The starting design was an antibody Fv set against a DUF2642 domain-containing protein from Shouchella.

Target sequence: MSNKAEWQLHDPYVYGMLAKQIGTTIGVQTTRGALRGILKAVQPDHLVVEMGGTPFYVRSQQIIWVHPAKVHQAKAQQVKQKN

Starting design: VH: QVQLQESGPGLVKPSETLSLTCTVSGGSISSGGYSWGWIRQPPGKGLEWIGSIFGNGDTDYNPSLKSRVTISVDTSKNQFSLKMNSMTAADTAVYYCARQSYGIPEGGRIYFYNALDYWGQGTLVTVSS VL: QSALTQPPSVSGAPGQRVAISCTGSSAFNALNPQFHWYQQLPRTAPKLLIYGNSRRPSGVPDRFSGSQSGTSASLVITGLQPEDEADYFCQSLIVYAWELVFGTGTKVTVL

Co-folded model of the target and the binder:
Amino acid sequence: MSNKAEWQLHDPYVYGMLAKQIGTTIGVQTTRGALRGILKAVQPDHLVVEMGGTPFYVRSQQIIWVHPAKVHQAKAQQVKQKN
Amino acid sequence: QVQLQESGPGLVKPSETLSLTCTVSGGSISSGGYSWGWIRQPPGKGLEWIGSIFGNGDTDYNPSLKSRVTISVDTSKNQFSLKMNSMTAADTAVYYCARQSYGIPEGGRIYFYNALDYWGQGTLVTVSS
Amino acid sequence: QSALTQPPSVSGAPGQRVAISCTGSSAFNALNPQFHWYQQLPRTAPKLLIYGNSRRPSGVPDRFSGSQSGTSASLVITGLQPEDEADYFCQSLIVYAWELVFGTGTKVTVL
Repeated sequence: MSNKAEWQLHDPYVYGMLAKQIGTTIGVQTTRGALRGILKAVQPDHLVVEMGGTPFYVRSQQIIWVHPAKVHQAKAQQVKQKN
Repeated sequence: QVQLQESGPGLVKPSETLSLTCTVSGGSISSGGYSWGWIRQPPGKGLEWIGSIFGNGDTDYNPSLKSRVTISVDTSKNQFSLKMNSMTAADTAVYYCARQSYGIPEGGRIYFYNALDYWGQGTLVTVSS
Repeated sequence: QSALTQPPSVSGAPGQRVAISCTGSSAFNALNPQFHWYQQLPRTAPKLLIYGNSRRPSGVPDRFSGSQSGTSASLVITGLQPEDEADYFCQSLIVYAWELVFGTGTKVTVL
């Protein structure tokens, strides 16, 4: 793999669209399965997708498609109502 | 090894709320790469996913049940729980808790499979007056 | 509701091969769908038998194998043994809805 920005060499328009989606919940189909989470960052060679509070660093070359998604996030009341 | 154990009442009256707890041992409910699910099976019938929760409290629900289901997590007790409102006879089933792995190691690689790799023994819940 | 359809039952004599189909609608992602299989012995909890279409967890004999084509999956049991008499469920994810769906279930009878 080149050390150049992978998105700019192969998928510049996908990169541009994903950069606009930072902070939103997305679904990602990869070559190794699907995940869904908050898009935290779009880096030159990967996405950072946070699923259930855990960051996943998804290499750009492993992405087949990305789509909008939703997740039912925890509320502060639920955290305080333990016991 | 991770173990899951359901607990709660075996009998619920019609229109009342079911409350079940799953206690996790041999591992942390907050571990990354896992979510924690509830599944039910009416006697002699198939399996139905109810919903899942991550250690941070994020949830996913079966859309057919979402209006009456709440799943919660208590990381200090290493437990997650199910509340299901408005129980009817159709809700009589064995209720299972299970761990959903969304990162399964294979030859040093992690795959996003979303399989249910550990199950509790199940608890029968009967809805009867 | 979206369903994963399985035959209600299959049977075979000891030593024979049986196959269980799991047929999904277009709601299941056909490009890289991931199917899992669970074995449920009488009056026990389900156990993961096959994951990621074809992978076996530790302790599952190699006479169990899985495959996937399009939105469908197949579980094959070769060298059928009496202890294989159980219910078998496939399971997948509807990716766009993040909904876990189980198959209708198949009873395997050993003759």

All structures and binding effects described here were computed, not measured. Numbering runs sequentially along each chain, and binder residues are marked VH or VL; the others belong to the target.

In CDR-H2, VH Phe54 and VH Asn56 lay against target Gly52, VH Asp58 and VH Thr59 hydrogen-bonded to the backbone of Ala74 and His72 respectively, and VH Asp60 formed a salt bridge with Arg36. In CDR-H3, VH Tyr102 and VH Phe112 covered a hydrophobic patch of Met51, Leu35 and Phe56, while VH Tyr111 held Arg32. VL Leu31 rested on Trp65, and VL Trp98 spanned Ala34 to Arg36 and Met51.

## Round 1

VH G33E/N56D was predicted to bind far worse. VH Gly33 had grazed target Thr54 and VH Asn56 had touched Gly52, but the variant could not be placed reliably. Two new carboxylates near these uncharged residues may have been costly to shield from water.

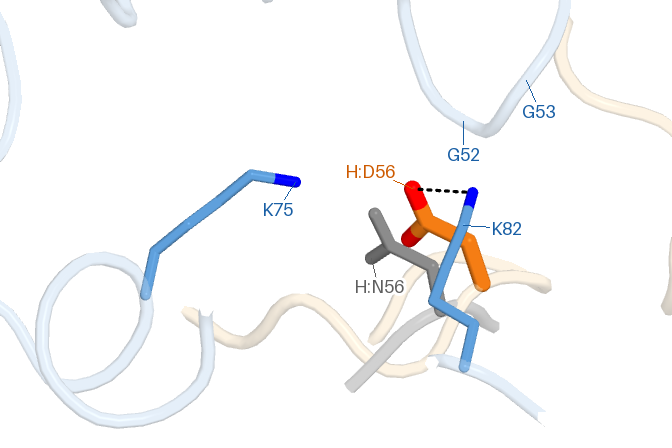
VH N56D near target Gly52 and Gly53, with the old side chain gray, the new one orange and target residues blue. Here and below, any dashes link polar atoms that lie close in one sampled model; the text counts only contacts that most of the models share.

## Round 2

Computed binding went down with VH N56T and VL N32P. VH Thr56 still met target Gly52, but VL Pro32, which has no hydrogen-bond donor, lost the asparagine's bond to the Thr31 backbone. The pose shifted and VH Asp58 released Ala74, so lost polar contacts were a plausible cause.

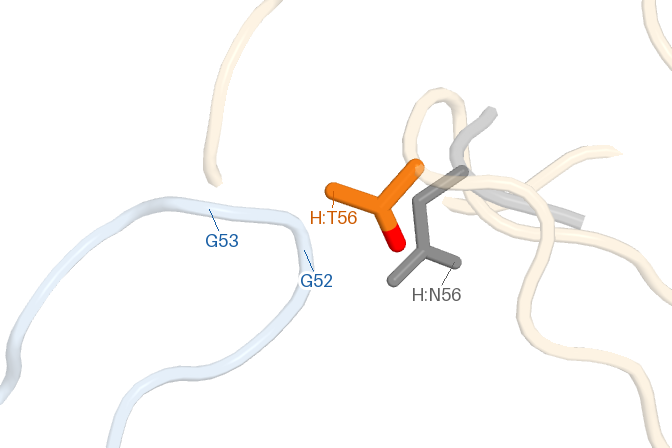
VH N56T beside target Gly52 and Gly53.

## Round 3

The calculation strongly disfavored VH N56D/T59I and gave no dependable pose. VH Thr59 had bonded to target His72 through its backbone, which isoleucine could do in principle. Aspartate at VH 56 recurred from round 1, making it a suspect, though it was never tried alone.

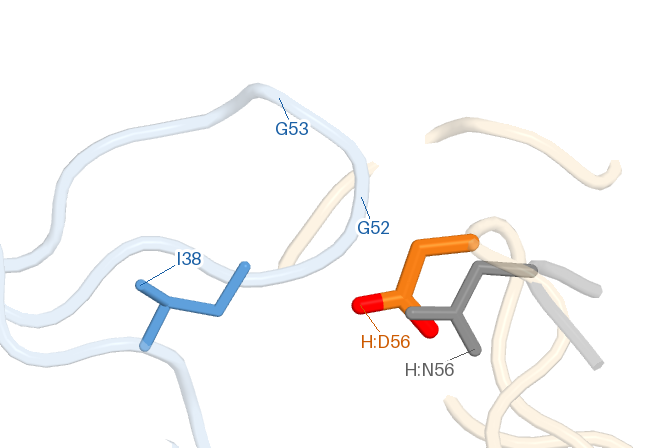
VH N56D with target Ile38, Gly52 and Gly53.

## Round 4

VH N56F/G57W was predicted to be severely damaging. The old residues had sat against target Gly52 and just within reach of His72 and Ala74. The new arrangement was uncertain, but two large rings may have crowded the loop.

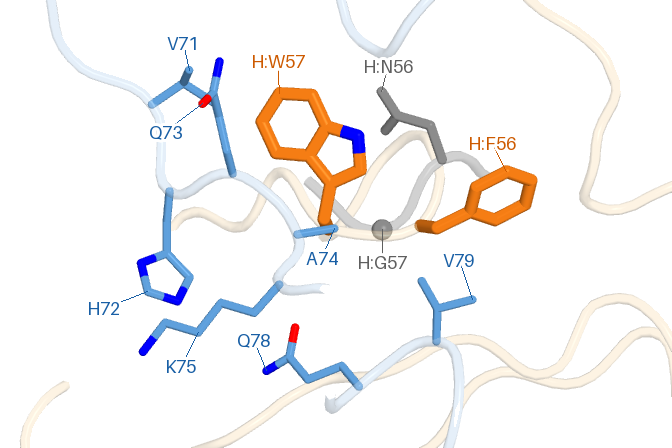
VH N56F/G57W laid onto the earlier pose, near target Val71 to Lys75.

## Round 5

With VH G57I/T59L, computed binding fell sharply and no clear pose emerged. Both positions had faced the target's His72 region. Glycine can adopt backbone angles that branched isoleucine cannot, so the loop may have lost its shape.

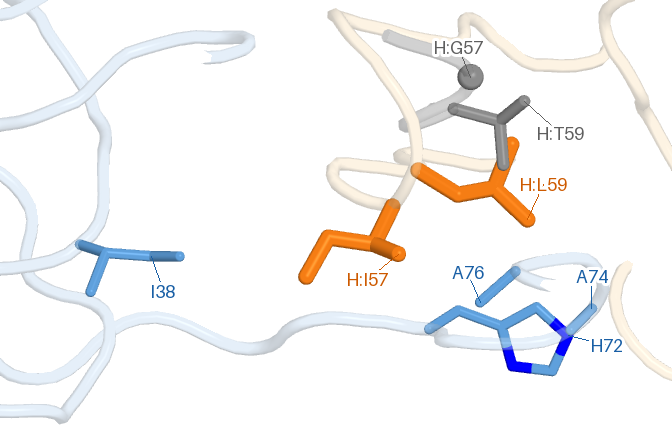
VH G57I/T59L near target His72, Ala74 and Ala76.

## Round 6

VH N56R/Y102D was predicted to bind much worse. Besides altering the contact with target Gly52, it replaced the ring covering Met51 and Phe56 with a short acid, a poor match for greasy side chains. Without a trustworthy pose, that explanation remained an inference.

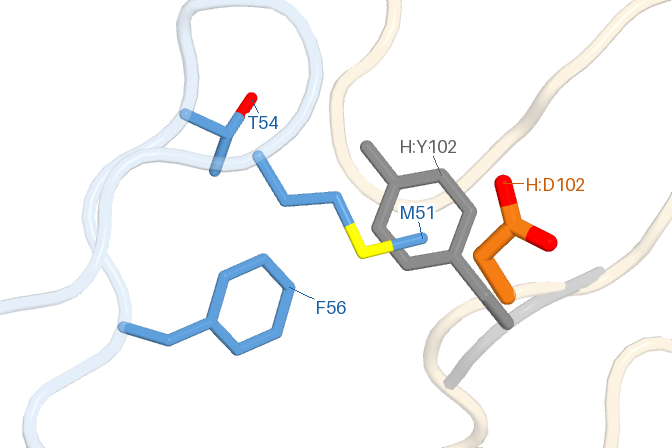
VH Y102D laid onto the earlier pose, with target Met51, Thr54 and Phe56.

## Round 7

VH I110P with VL L31G was predicted to be tolerated, with no real gain. VH Pro110 made a new backbone hydrogen bond to target Arg32, while VL Gly31 only brushed Trp65, where leucine had covered it and Ile64. The pose moved, breaking the side-chain hydrogen bonds of VH Asp58 and VH Tyr111. Gains and losses may have cancelled.

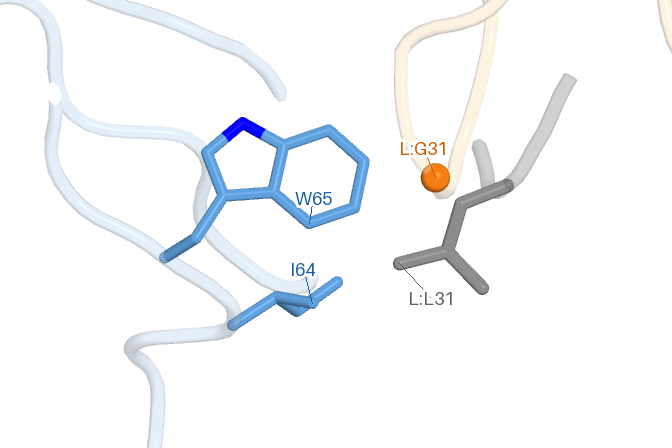
VL L31G beside target Ile64 and Trp65.

## Round 8

Computed binding dropped steeply for VH D58S/D60G. The two acids had held the target's Ala74 backbone and Arg36, and the variant had no convincing placement. Glycine cannot form a salt bridge, leaving Arg36 presumably without its partner.

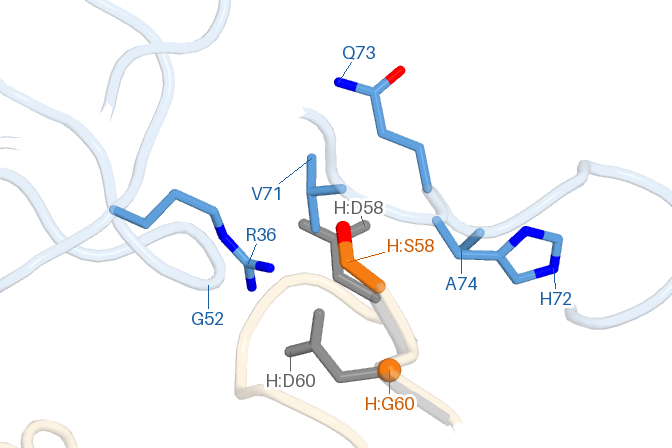
VH D58S/D60G laid onto the earlier pose, with target Arg36 and Val71 to Ala74.

## Round 9

VH F112W with VL Y96T left computed binding about level. The larger VH Trp112 kept contact with target Gly33, Leu35 and Phe56 and added Ala34, but lost the backbone bond to Arg32, apparently an even trade. VL Thr96, like tyrosine, only skimmed His67.

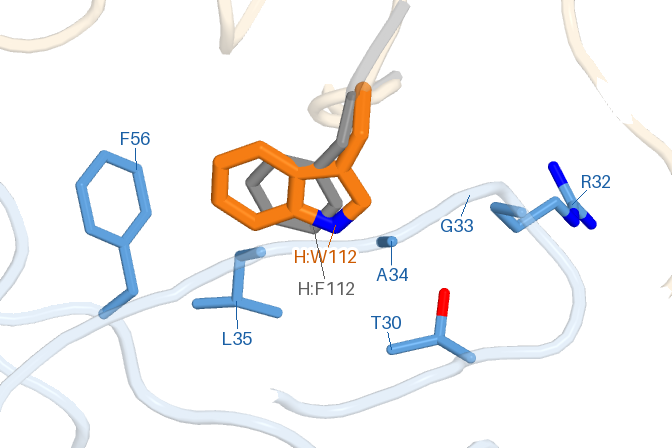
VH F112W against target Arg32 to Leu35 and Phe56.

## Round 10

The pairing of VH D60T and VL Y96S was disfavored by the calculation, and its pose was unresolved. VL Tyr96 had hardly engaged target His67, so removing the charge opposite Arg36 seemed the likelier cause.

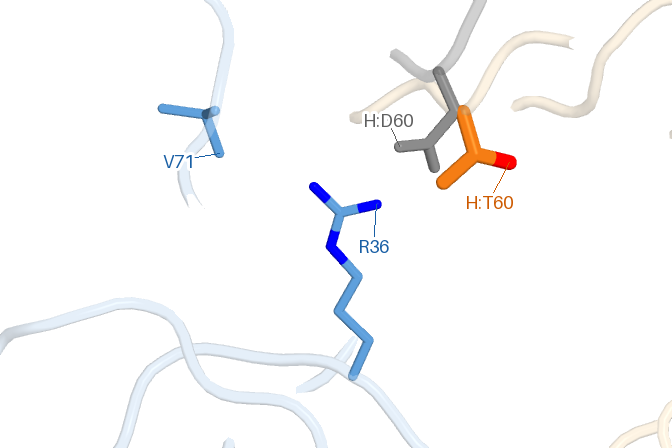
VH D60T near target Arg36 and Val71.

## Round 11

VH D60S/Y111S was predicted to bind worse. VH Ser60 gave up the Arg36 salt bridge for a faint touch on target His72, and VH Ser111 scarcely reached Arg32. The binder shifted, losing hydrogen bonds to Ala74, His72 and Thr31. A new bond from VH Asn114 to the Ala34 backbone apparently could not compensate, and VH Lys66 now neared the similarly charged Lys70.

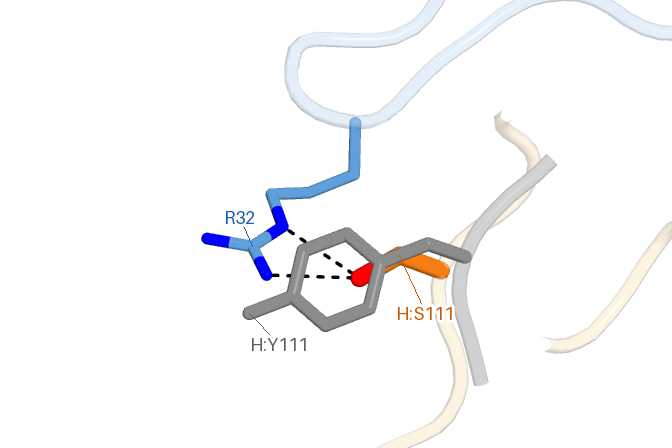
VH Y111S beside target Arg32.

## Round 12

The calculation heavily disfavored VH G33A/D58R, leaving the pose in doubt. VH Asp58 had touched target Gln73 and bonded to Ala74; arginine brought length and positive charge toward a region containing Arg36 and Lys70. The added methyl near Thr54 could also have contributed.

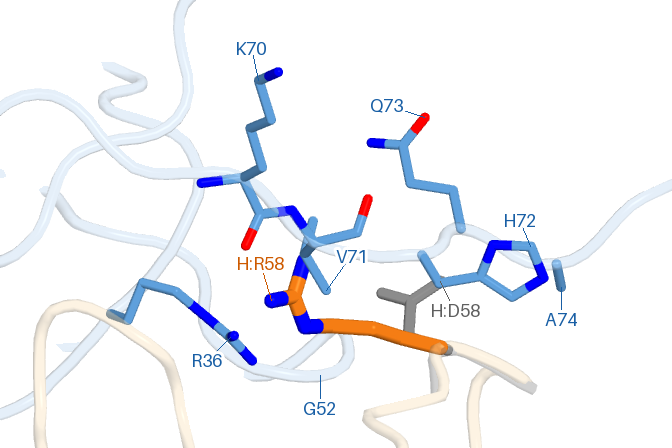
VH D58R laid onto the earlier pose, with target Arg36 and Lys70 to Ala74.

## Round 13

VL Q34Y/A97E was predicted to bind better, and both changes were carried forward. VL Gln34 had made no lasting contact, whereas tyrosine lay against target Arg32 and Gly33, a surface suited to a flat ring. VL 97 had no steady contact before or after, so tyrosine was the more likely contributor, though not tested alone. In the shifted pose, VH Ile110 reached Phe56, while VH Asp58 and VH Tyr111 lost their hydrogen bonds.

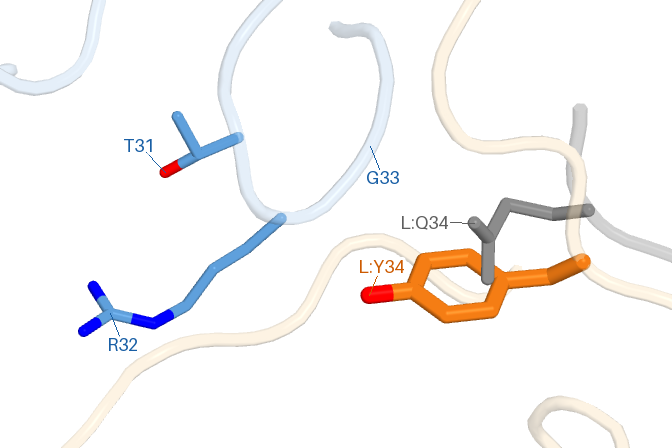
VL Q34Y with target Thr31, Arg32 and Gly33.

## Round 14

Against the new best design so far, VH S30R/D60A was predicted to be highly damaging. No reliable pose was found. VH Ser30 had not engaged the target, which again pointed toward the missing Arg36 salt bridge.

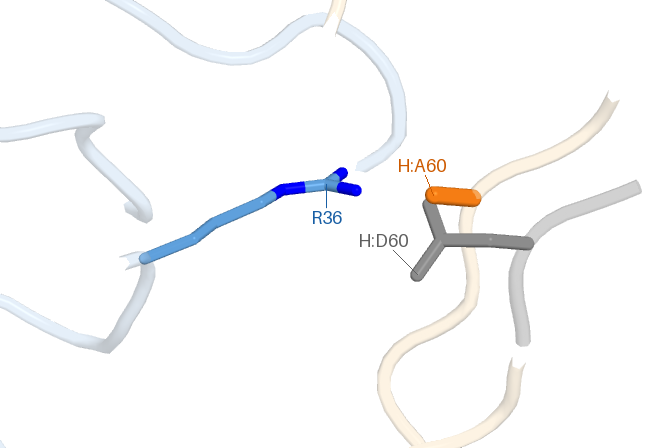
VH D60A opposite target Arg36.

## Round 15

Computed binding went far down with VH D58H/D60T, and the complex could not be modelled with confidence. VH Asp58 had by now settled against target Val71, while VH Asp60 still paired with Arg36. As in round 8, losing both acids probably left this basic surface poorly matched.

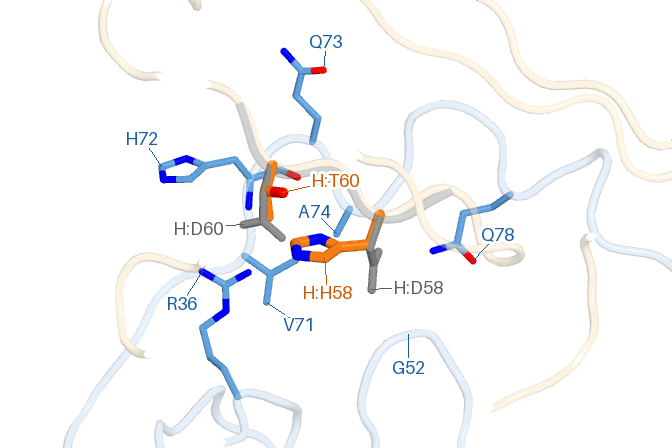
VH D58H/D60T laid onto the earlier pose, with target Arg36 and Val71 to Ala74.

## Round 16

VH G103A with VL Y96L was predicted to be advantageous, and both were kept. Two marginal contacts became firm: the VH Ala103 methyl met target Phe56, and VL Leu96 fitted against His67. VH Ile110 left Phe56. Closer nonpolar packing probably helped, though the shares of the two changes were unknown.

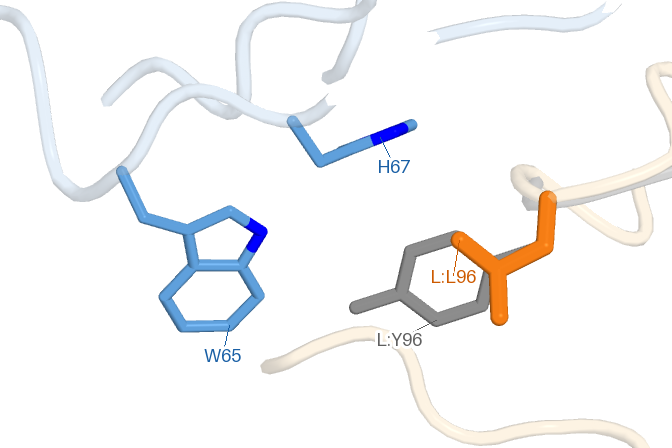
VL Y96L near target Trp65 and His67.

## Round 17

VH P105I/R109V made little computed difference and was not kept. VH Val109 preserved the contact with target Arg32 while removing a neighboring positive charge, and VH 105 stayed clear of the target. The contacts did not explain why relieving that repulsion brought no gain.

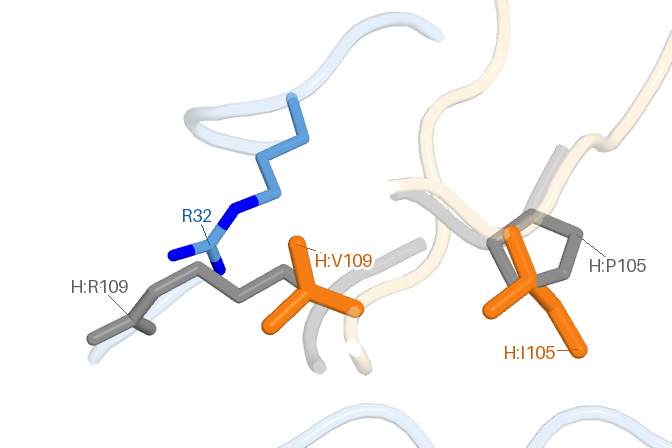
VH P105I/R109V with target Arg32.

## The final design

The best design overall came from round 16, carrying VH G103A and VL Q34Y/Y96L/A97E. It was predicted to bind far better than the start, with moderate confidence in the modelled interface.

Final sequence: VH: QVQLQESGPGLVKPSETLSLTCTVSGGSISSGGYSWGWIRQPPGKGLEWIGSIFGNGDTDYNPSLKSRVTISVDTSKNQFSLKMNSMTAADTAVYYCARQSYAIPEGGRIYFYNALDYWGQGTLVTVSS VL: QSALTQPPSVSGAPGQRVAISCTGSSAFNALNPYFHWYQQLPRTAPKLLIYGNSRRPSGVPDRFSGSQSGTSASLVITGLQPEDEADYFCQSLIVLEWELVFGTGTKVTVL

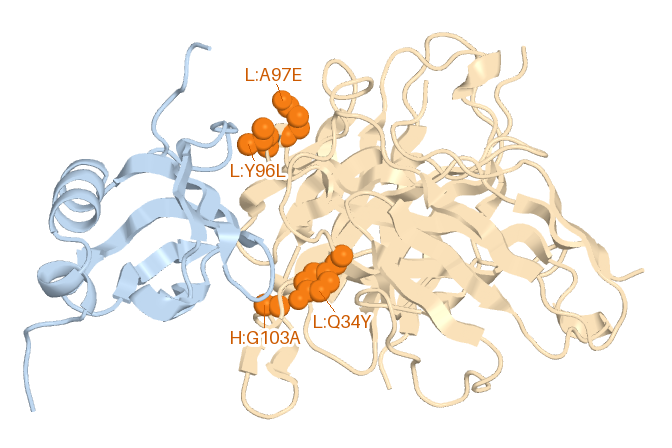
The final complex, with the target pale blue, the binder pale orange and changed side chains as orange spheres.

The predictions favored an aromatic core over target Ala34, Leu35, Met51 and Phe56, supplied by VH Phe54, VH Tyr102, VH Phe112 and VL Trp98. They also favored aspartate at VH 60 opposite Arg36: every variant lacking it fared worse, although each carried a second change. Around that core, the preferred designs placed a ring at VL 34 against Arg32 and Gly33, a methyl at VH 103 against Phe56, and leucine at VL 96 against His67.

On these calculations, the things to avoid were removing the acid at VH 60, putting a charge on the Met51 and Phe56 patch, and adding bulk or altering charge across VH 56 to 59. That stretch of CDR-H2 fared best with its original Asn, Gly, Asp and Thr.